Side-chain choices in a nanobody against a DUF4406 domain-containing protein

The site on this DUF4406 domain-containing protein posed a problem of mixed chemistry. Its helices presented phenylalanines and aliphatic side chains beside a run of acidic residues, so a binder had to cover a greasy surface while accommodating carboxylates that are costly to remove from water.

The target sequence was: MEEIKRNPLPKLECGMAYLAHPYAPYAPVAKSSKVFAKVFAGEIKEANVEETGDIAYKIMKKYPNLTIISPLHAYSFLEGKNMEETEILRYDFRLLNNCTLLILSGYWRQSKGCMSEYGYAKAKGIRIYEYVDGTLYPLE

The starting nanobody sequence was: QLQLVESGGGLVQAGGSMRLSCAASGSLKYYIVGWHRQAPGKQRELVAAIFRGKTDYDDSVKGRFTISRDNTKNTVYLQMNSLKVEDTAVYYCARPVPVFGYFAYWGQGTQVTVSS

Predicted complex (target, then binder):
């Protein structure tokens, strides 16, 4: 089996980095998970935003020349507004298109939003990294 | 990786009380924690859950069981009062995955036996 090596992003890399993280309550695959998603929907959203903020801070400390933009924080004023998901996605993609790299964090592979951002970045040729325990690795 | 360890089970007379503990190896800050139970020959069922000060209980234990969290000790408790023989089960603490609900982290379980 071939061993895959990934060189991390250089610590002094410059640019505007779009930090993607799951937001919505998870889609349940078990009865207990379904109960959690329904009962704790608001708390899950709050925790996702808080986790994203903590990750953003850790990235800022390790990569001081990156400008970190989190759509969850930048568009927090949309919470509770009656806005269509496709319209929100257009604003997210507009923001991402002004960034030099996409950073995927949390359980992003299980997030429809993060996968949409991944697909958009791939189509536009925007560099894609993932956050693993304080370090940014290129996604292959 | 987060590890969950249950303790506090044992034998208790009906009408009695018992407190279960679920110790986490790391912070529970971002995570829902639930207590589940599995009686012999039955499917595992959710008993109580807690997240950020909000709690929820199965109807069969409301008023008798209380879930609580001590963030300074990374520990979640289940206080069980007015125990019934029907409460006999292995009790598990678990954390669901917050995004899609697969890969729940489970402890090994602690046996609670309620005698008449």

Residues are numbered sequentially along each chain, not by an antibody convention. All structures and outcomes were computed, with nothing measured in a laboratory. Each trial altered the best design so far, the incumbent, and was judged against it.

Trial 1 made K54L in CDR2, and the predicted verdict was that it destabilized binding. The binder's Lys54 had lain against target Phe40 and Glu43 and hydrogen-bonded to the backbone of target Val39. Leucine offers neither a charge nor a side-chain donor, which may explain the loss, but the variant could not be placed reliably on the target.

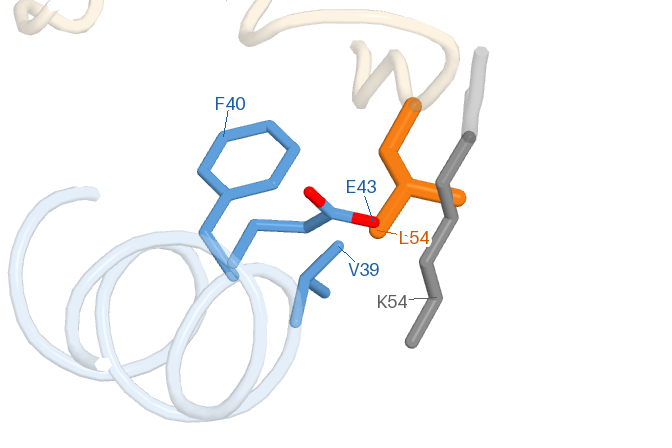
K54L is shown near target Val39, Phe40 and Glu43, with the old side chain gray, the new one orange and target residues blue. Each close-up shows one of several predicted models, with close polar atoms joined by dashes; the text counts only contacts that most of the models share.

In trial 2, the CDR3 variant Y102N, modelled recognition of the target was better. Tyrosine had grazed target Val29 and Gln110, whereas asparagine brushed Ala30, Ser32, Ser33 and Phe36. Elsewhere, binder Arg52 gained packing against target Glu46, and binder Pro98 against target Tyr26. The smaller residue may have let the loops settle more closely. This variant became the incumbent.

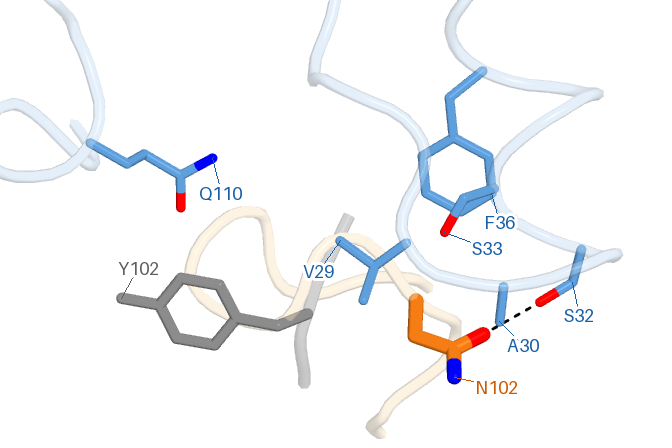
Y102N is shown with target Val29, Ala30, Ser32, Ser33, Phe36 and Gln110.

The R52K substitution of trial 3, in CDR2, reduced predicted affinity. Arginine had formed salt bridges with target Glu46 and Glu50 while resting on Glu43, Glu46 and Ala47. Lysine kept only the Glu50 bridge and the Glu43 packing. Charge alone seemed insufficient, probably because arginine's broad guanidinium group can span neighboring carboxylates.

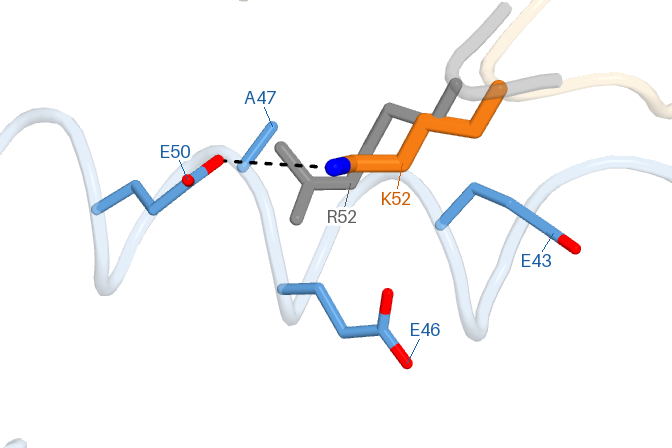
R52K is shown with target Glu43, Glu46, Ala47 and Glu50.

In the model for trial 4, K54L with T55Y appeared to leave the nanobody worse at binding. Leu54 still met target Phe40 and Glu43 but lost lysine's packing and hydrogen bond with Val39. Its CDR2 neighbor at position 55 only skimmed target Phe40, as threonine or tyrosine. The result agreed with trial 1, although the effect of T55Y was not isolated.

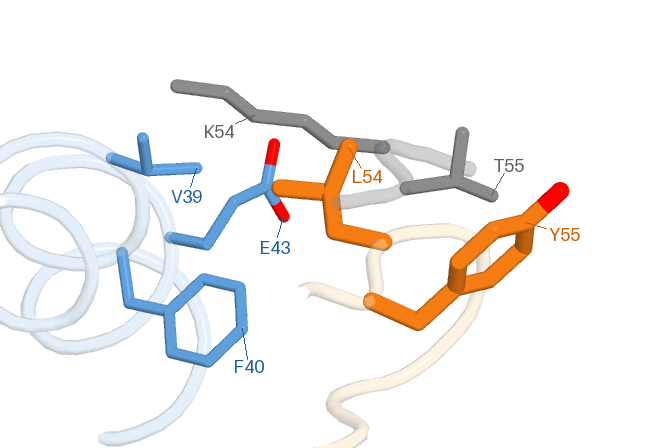
K54L and T55Y are shown with target Val39, Phe40 and Glu43.

Trial 5 introduced R52S, which was computed to destabilize binding. Serine retained contact with target Glu43 but made no salt bridge to Glu46 or Glu50. A short, neutral side chain presumably could not serve this acidic patch.

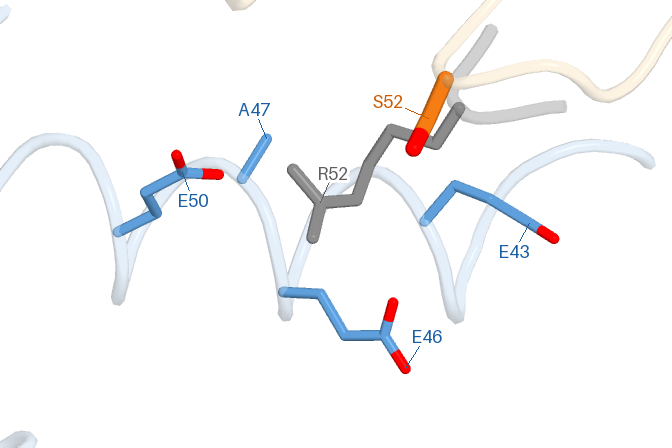
R52S is shown with target Glu43, Glu46, Ala47 and Glu50.

In trial 6, the CDR3 variant P98G, predicted recognition improved. Proline had packed against target Tyr26, Tyr107 and Gln110, while glycine only grazed the tyrosines. However, binder Tyr31 gained a hydrogen bond to target Glu51, and binder Arg52 a salt bridge to target Glu43. Some contacts disappeared, including the bond from binder Lys54 to the target backbone. A more flexible loop may have allowed a better overall fit, and the change was carried forward.

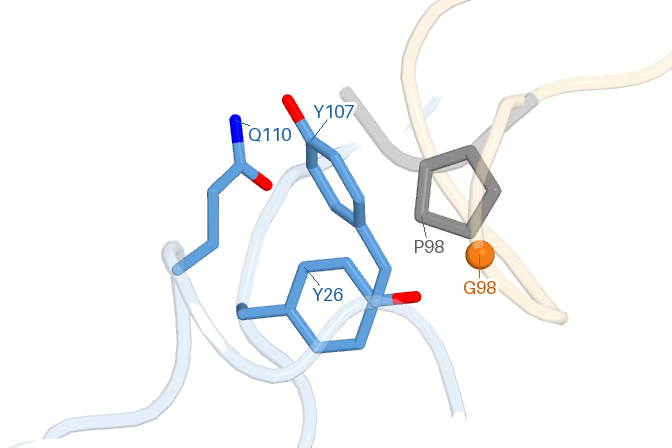
P98G is shown with target Tyr26, Tyr107 and Gln110.

The K54V substitution of trial 7 greatly reduced predicted affinity. In the incumbent, Lys54 lay along target Val39, Phe40 and Glu43 and paired with the Glu43 carboxylate. The variant gave no dependable bound structure, but valine, like leucine, probably lacked the reach and charge for this boundary between nonpolar and acidic surface.

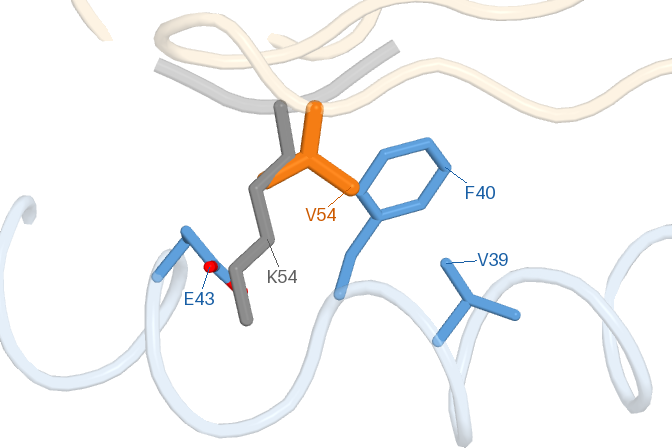
K54V is shown with target Val39, Phe40 and Glu43.

As modelled in trial 8, I32Y with R52K left the nanobody a poorer binder. Ile32 in CDR1 had rested on target Phe40, whereas tyrosine found no lasting contact. Lys52 kept the salt bridge to target Glu50 but lost those to Glu43 and Glu46. Since R52K had already been unfavorable alone, the tyrosine's share remained uncertain.

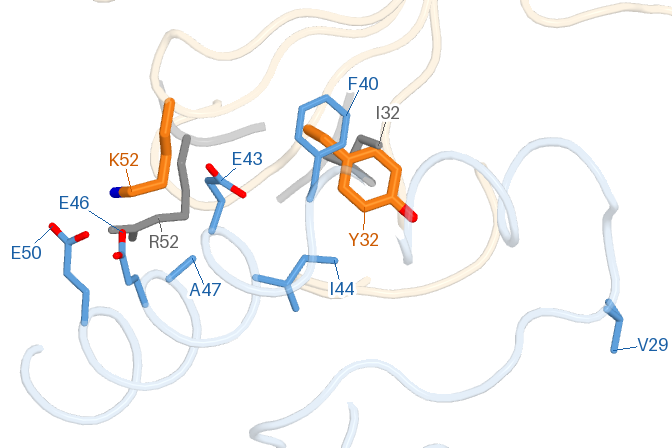
I32Y and R52K are shown with target residues including Phe40, Glu43, Glu46 and Glu50.

Trial 9 made R52Q, and the prediction was weaker binding. Glutamine touched target Glu43 but surrendered all of arginine's salt bridges. Together with lysine and serine, it suggested that this position needed charge, length and a forked tip at once.

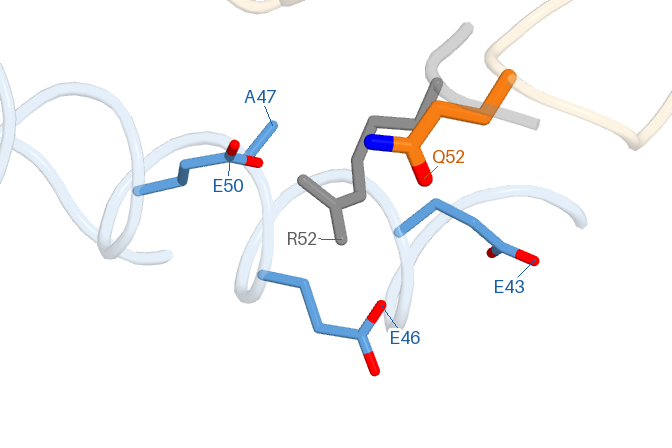
R52Q is shown with target Glu43, Glu46, Ala47 and Glu50.

In trial 10, the G98I variant, computed recognition was far poorer. Isoleucine restored packing against target Tyr26 and Tyr107, yet binder Val99 lost its hold on target Ala47 and Asn48, and binder Arg52 its bridge to target Glu43. As with proline, local contact at position 98 seemed to come at the expense of the fit elsewhere.

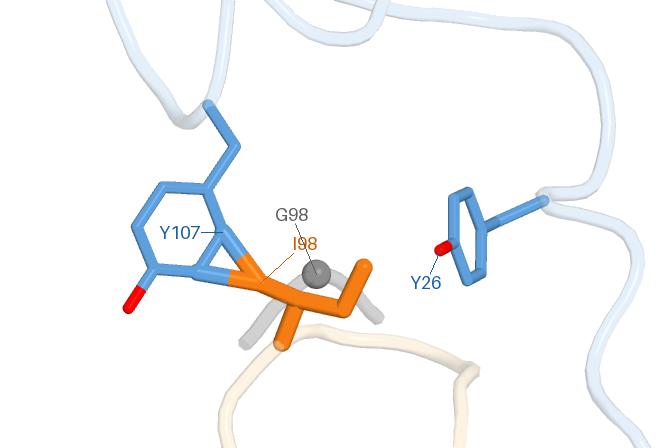
G98I is shown with target Tyr26 and Tyr107.

The G98M and G101Y substitutions of trial 11 sharply lowered expected affinity. Binder Gly98 had lightly touched target Tyr26 and Tyr107, and binder Gly101 target Val29. No trustworthy arrangement of the new complex emerged. Added bulk or lost backbone freedom in CDR3 was a plausible cause, but neither change could be blamed alone.

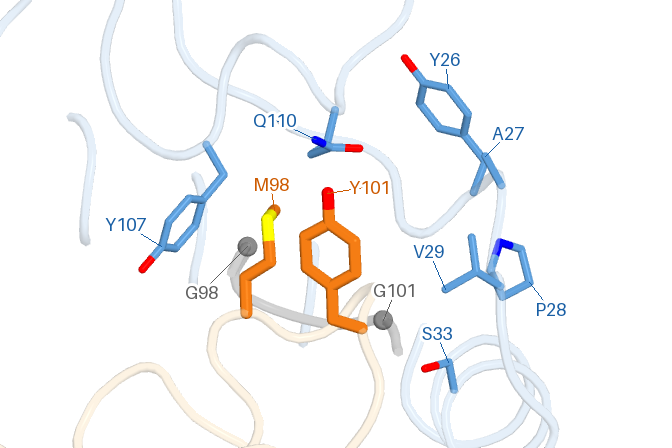
G98M and G101Y are shown with target residues including Tyr26, Val29, Ser33 and Tyr107.

In the model for trial 12, Y30S in CDR1 appeared to worsen binding. Tyrosine had lain across target Glu50, Glu51 and Asp54 and hydrogen-bonded to Asp54, whereas serine made no persistent contact. The nanobody shifted, its Lys29 losing salt bridges to target Glu50 and Asp54 and its Tyr31 the bond to target Glu51. The ring probably braced this stretch of the loop.

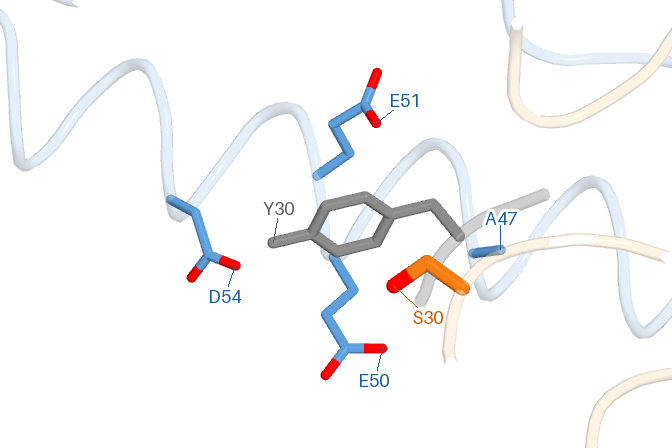
Y30S is shown with target Ala47, Glu50, Glu51 and Asp54.

Trial 13 combined Y30H with F51L, and the pair was predicted to stabilize binding. Histidine, also a ring that can donate a hydrogen bond, preserved the bond to target Asp54 and the packing against Glu50 and Glu51. Leu51 in CDR2 covered target Phe40, Glu43 and Ile44 as phenylalanine had, but no longer reached Ala47. Binder Val99 gained contact with target Ile44, and binder Phe100 moved from target Phe40 to Phe36 and Ala37. The smaller leucine may have made room for CDR3, though neither change was isolated. Both entered the incumbent.

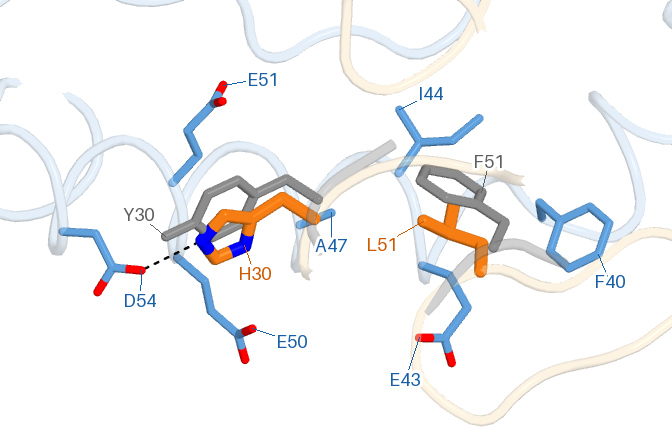
Y30H and F51L are shown with target residues including Phe40, Ile44, Glu50, Glu51 and Asp54.

In trial 14, the variant with V99H and N102L, modelled recognition was much poorer. Valine had nestled against target Ile44, Ala47 and Asn48. Histidine hydrogen-bonded to target Asn48 and Glu51 but gave up Ile44 and Ala47, while binder position 102 met target Val29 before and after. The new polar bonds may not have repaid the lost nonpolar packing, although N102L could also have contributed.

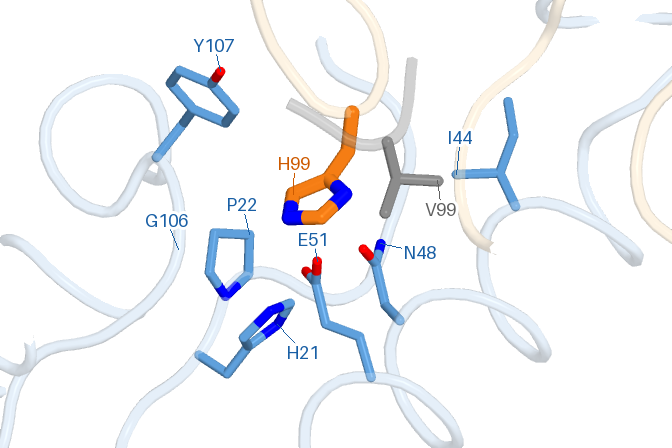
V99H is shown with target residues including Ile44, Asn48, Glu51 and Tyr107.

The L51F and T55A substitutions of trial 15 reduced predicted affinity. Phenylalanine regained target Ala47, but binder Val99 lost target Ile44 and Asn48. Binder position 55 remained at the fringe of target Phe40. This fitted the idea that a large residue at position 51 crowded CDR3, without excluding an effect of T55A.

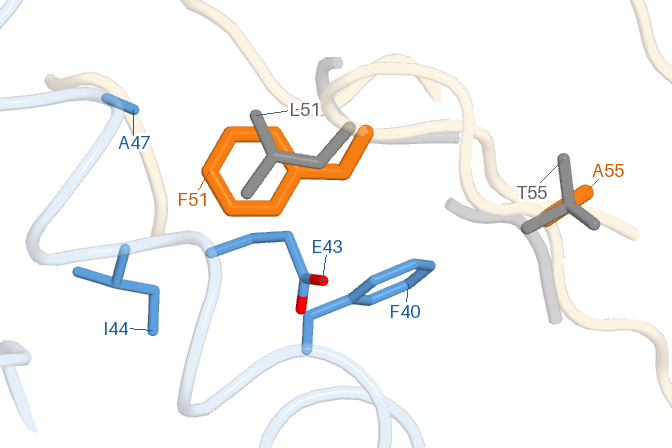
L51F and T55A are shown with target Phe40, Glu43, Ile44 and Ala47.

As modelled in trial 16, H30Y with F103W left the nanobody better at binding. Tyrosine kept the hydrogen bond to target Asp54 and recovered packing against it, and binder Lys29 regained a salt bridge to target Glu50 lost in trial 13. Neither residue at CDR3 position 103 touched the target consistently, so the contacts did not explain any part played by tryptophan. The changes were kept together, with the credit undivided.

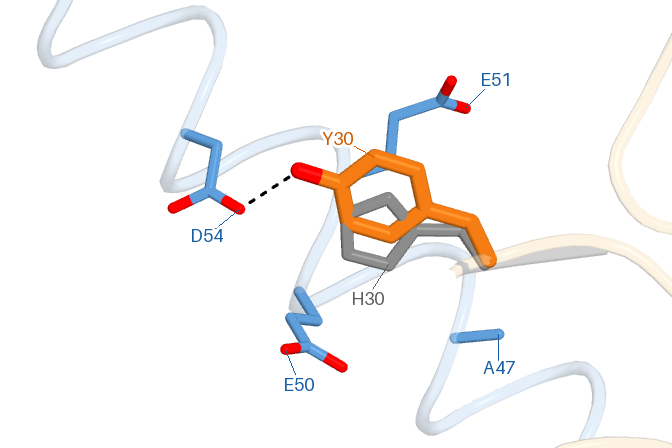
H30Y is shown with target Ala47, Glu50, Glu51 and Asp54.

Trial 17 paired Y30G with N102S, and the computed verdict was less stable binding. Glycine merely brushed target Ala47, abandoning tyrosine's acidic partners, and binder Lys29 lost its bridge to target Asp54. Serine lacked the hydrogen bond that binder Asn102 had by then formed with the backbone of target Ala30. Either loss could have mattered, though the first echoed Y30S.

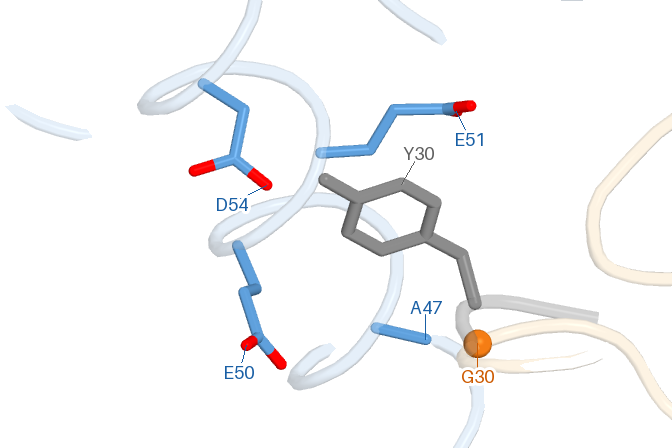
Y30G is shown with target Ala47, Glu50, Glu51 and Asp54.

The best design overall was that of trial 16, which differed from the start by F51L, P98G, Y102N and F103W. Its predicted binding ranked far above that of the start, and its interface was modelled with confidence.

Its sequence was: QLQLVESGGGLVQAGGSMRLSCAASGSLKYYIVGWHRQAPGKQRELVAAILRGKTDYDDSVKGRFTISRDNTKNTVYLQMNSLKVEDTAVYYCARPVGVFGNWAYWGQGTQVTVSS

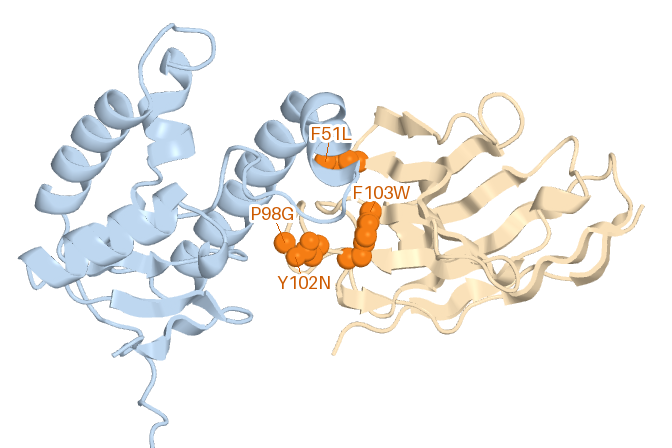
The whole final complex is shown with the target pale blue, the binder pale orange and the side chains that differ from the start as orange spheres.

Along the target's acidic surface, the predictions favored a binder with arginine at position 52, bridging target Glu46 and Glu50, and a hydrogen-bonding ring at position 30, tyrosine or possibly histidine, facing target Asp54. Binder Lys29 and Tyr31 added polar contacts nearby, and lysine was preferred at position 54, beside target Phe40 and Glu43. Over the nonpolar surface around target Phe40 and Ile44, the favored design used modest aliphatic residues, Ile32, Leu51 and Val99, supported by its Phe100, although the evidence for those three came from paired changes. In CDR3, the predictions preferred glycine at 98 and asparagine over tyrosine at 102. They argued against replacing Arg52, even with lysine, and against aliphatic residues at 54, very small ones at 30 and bulk at 98, even where that bulk added local contact.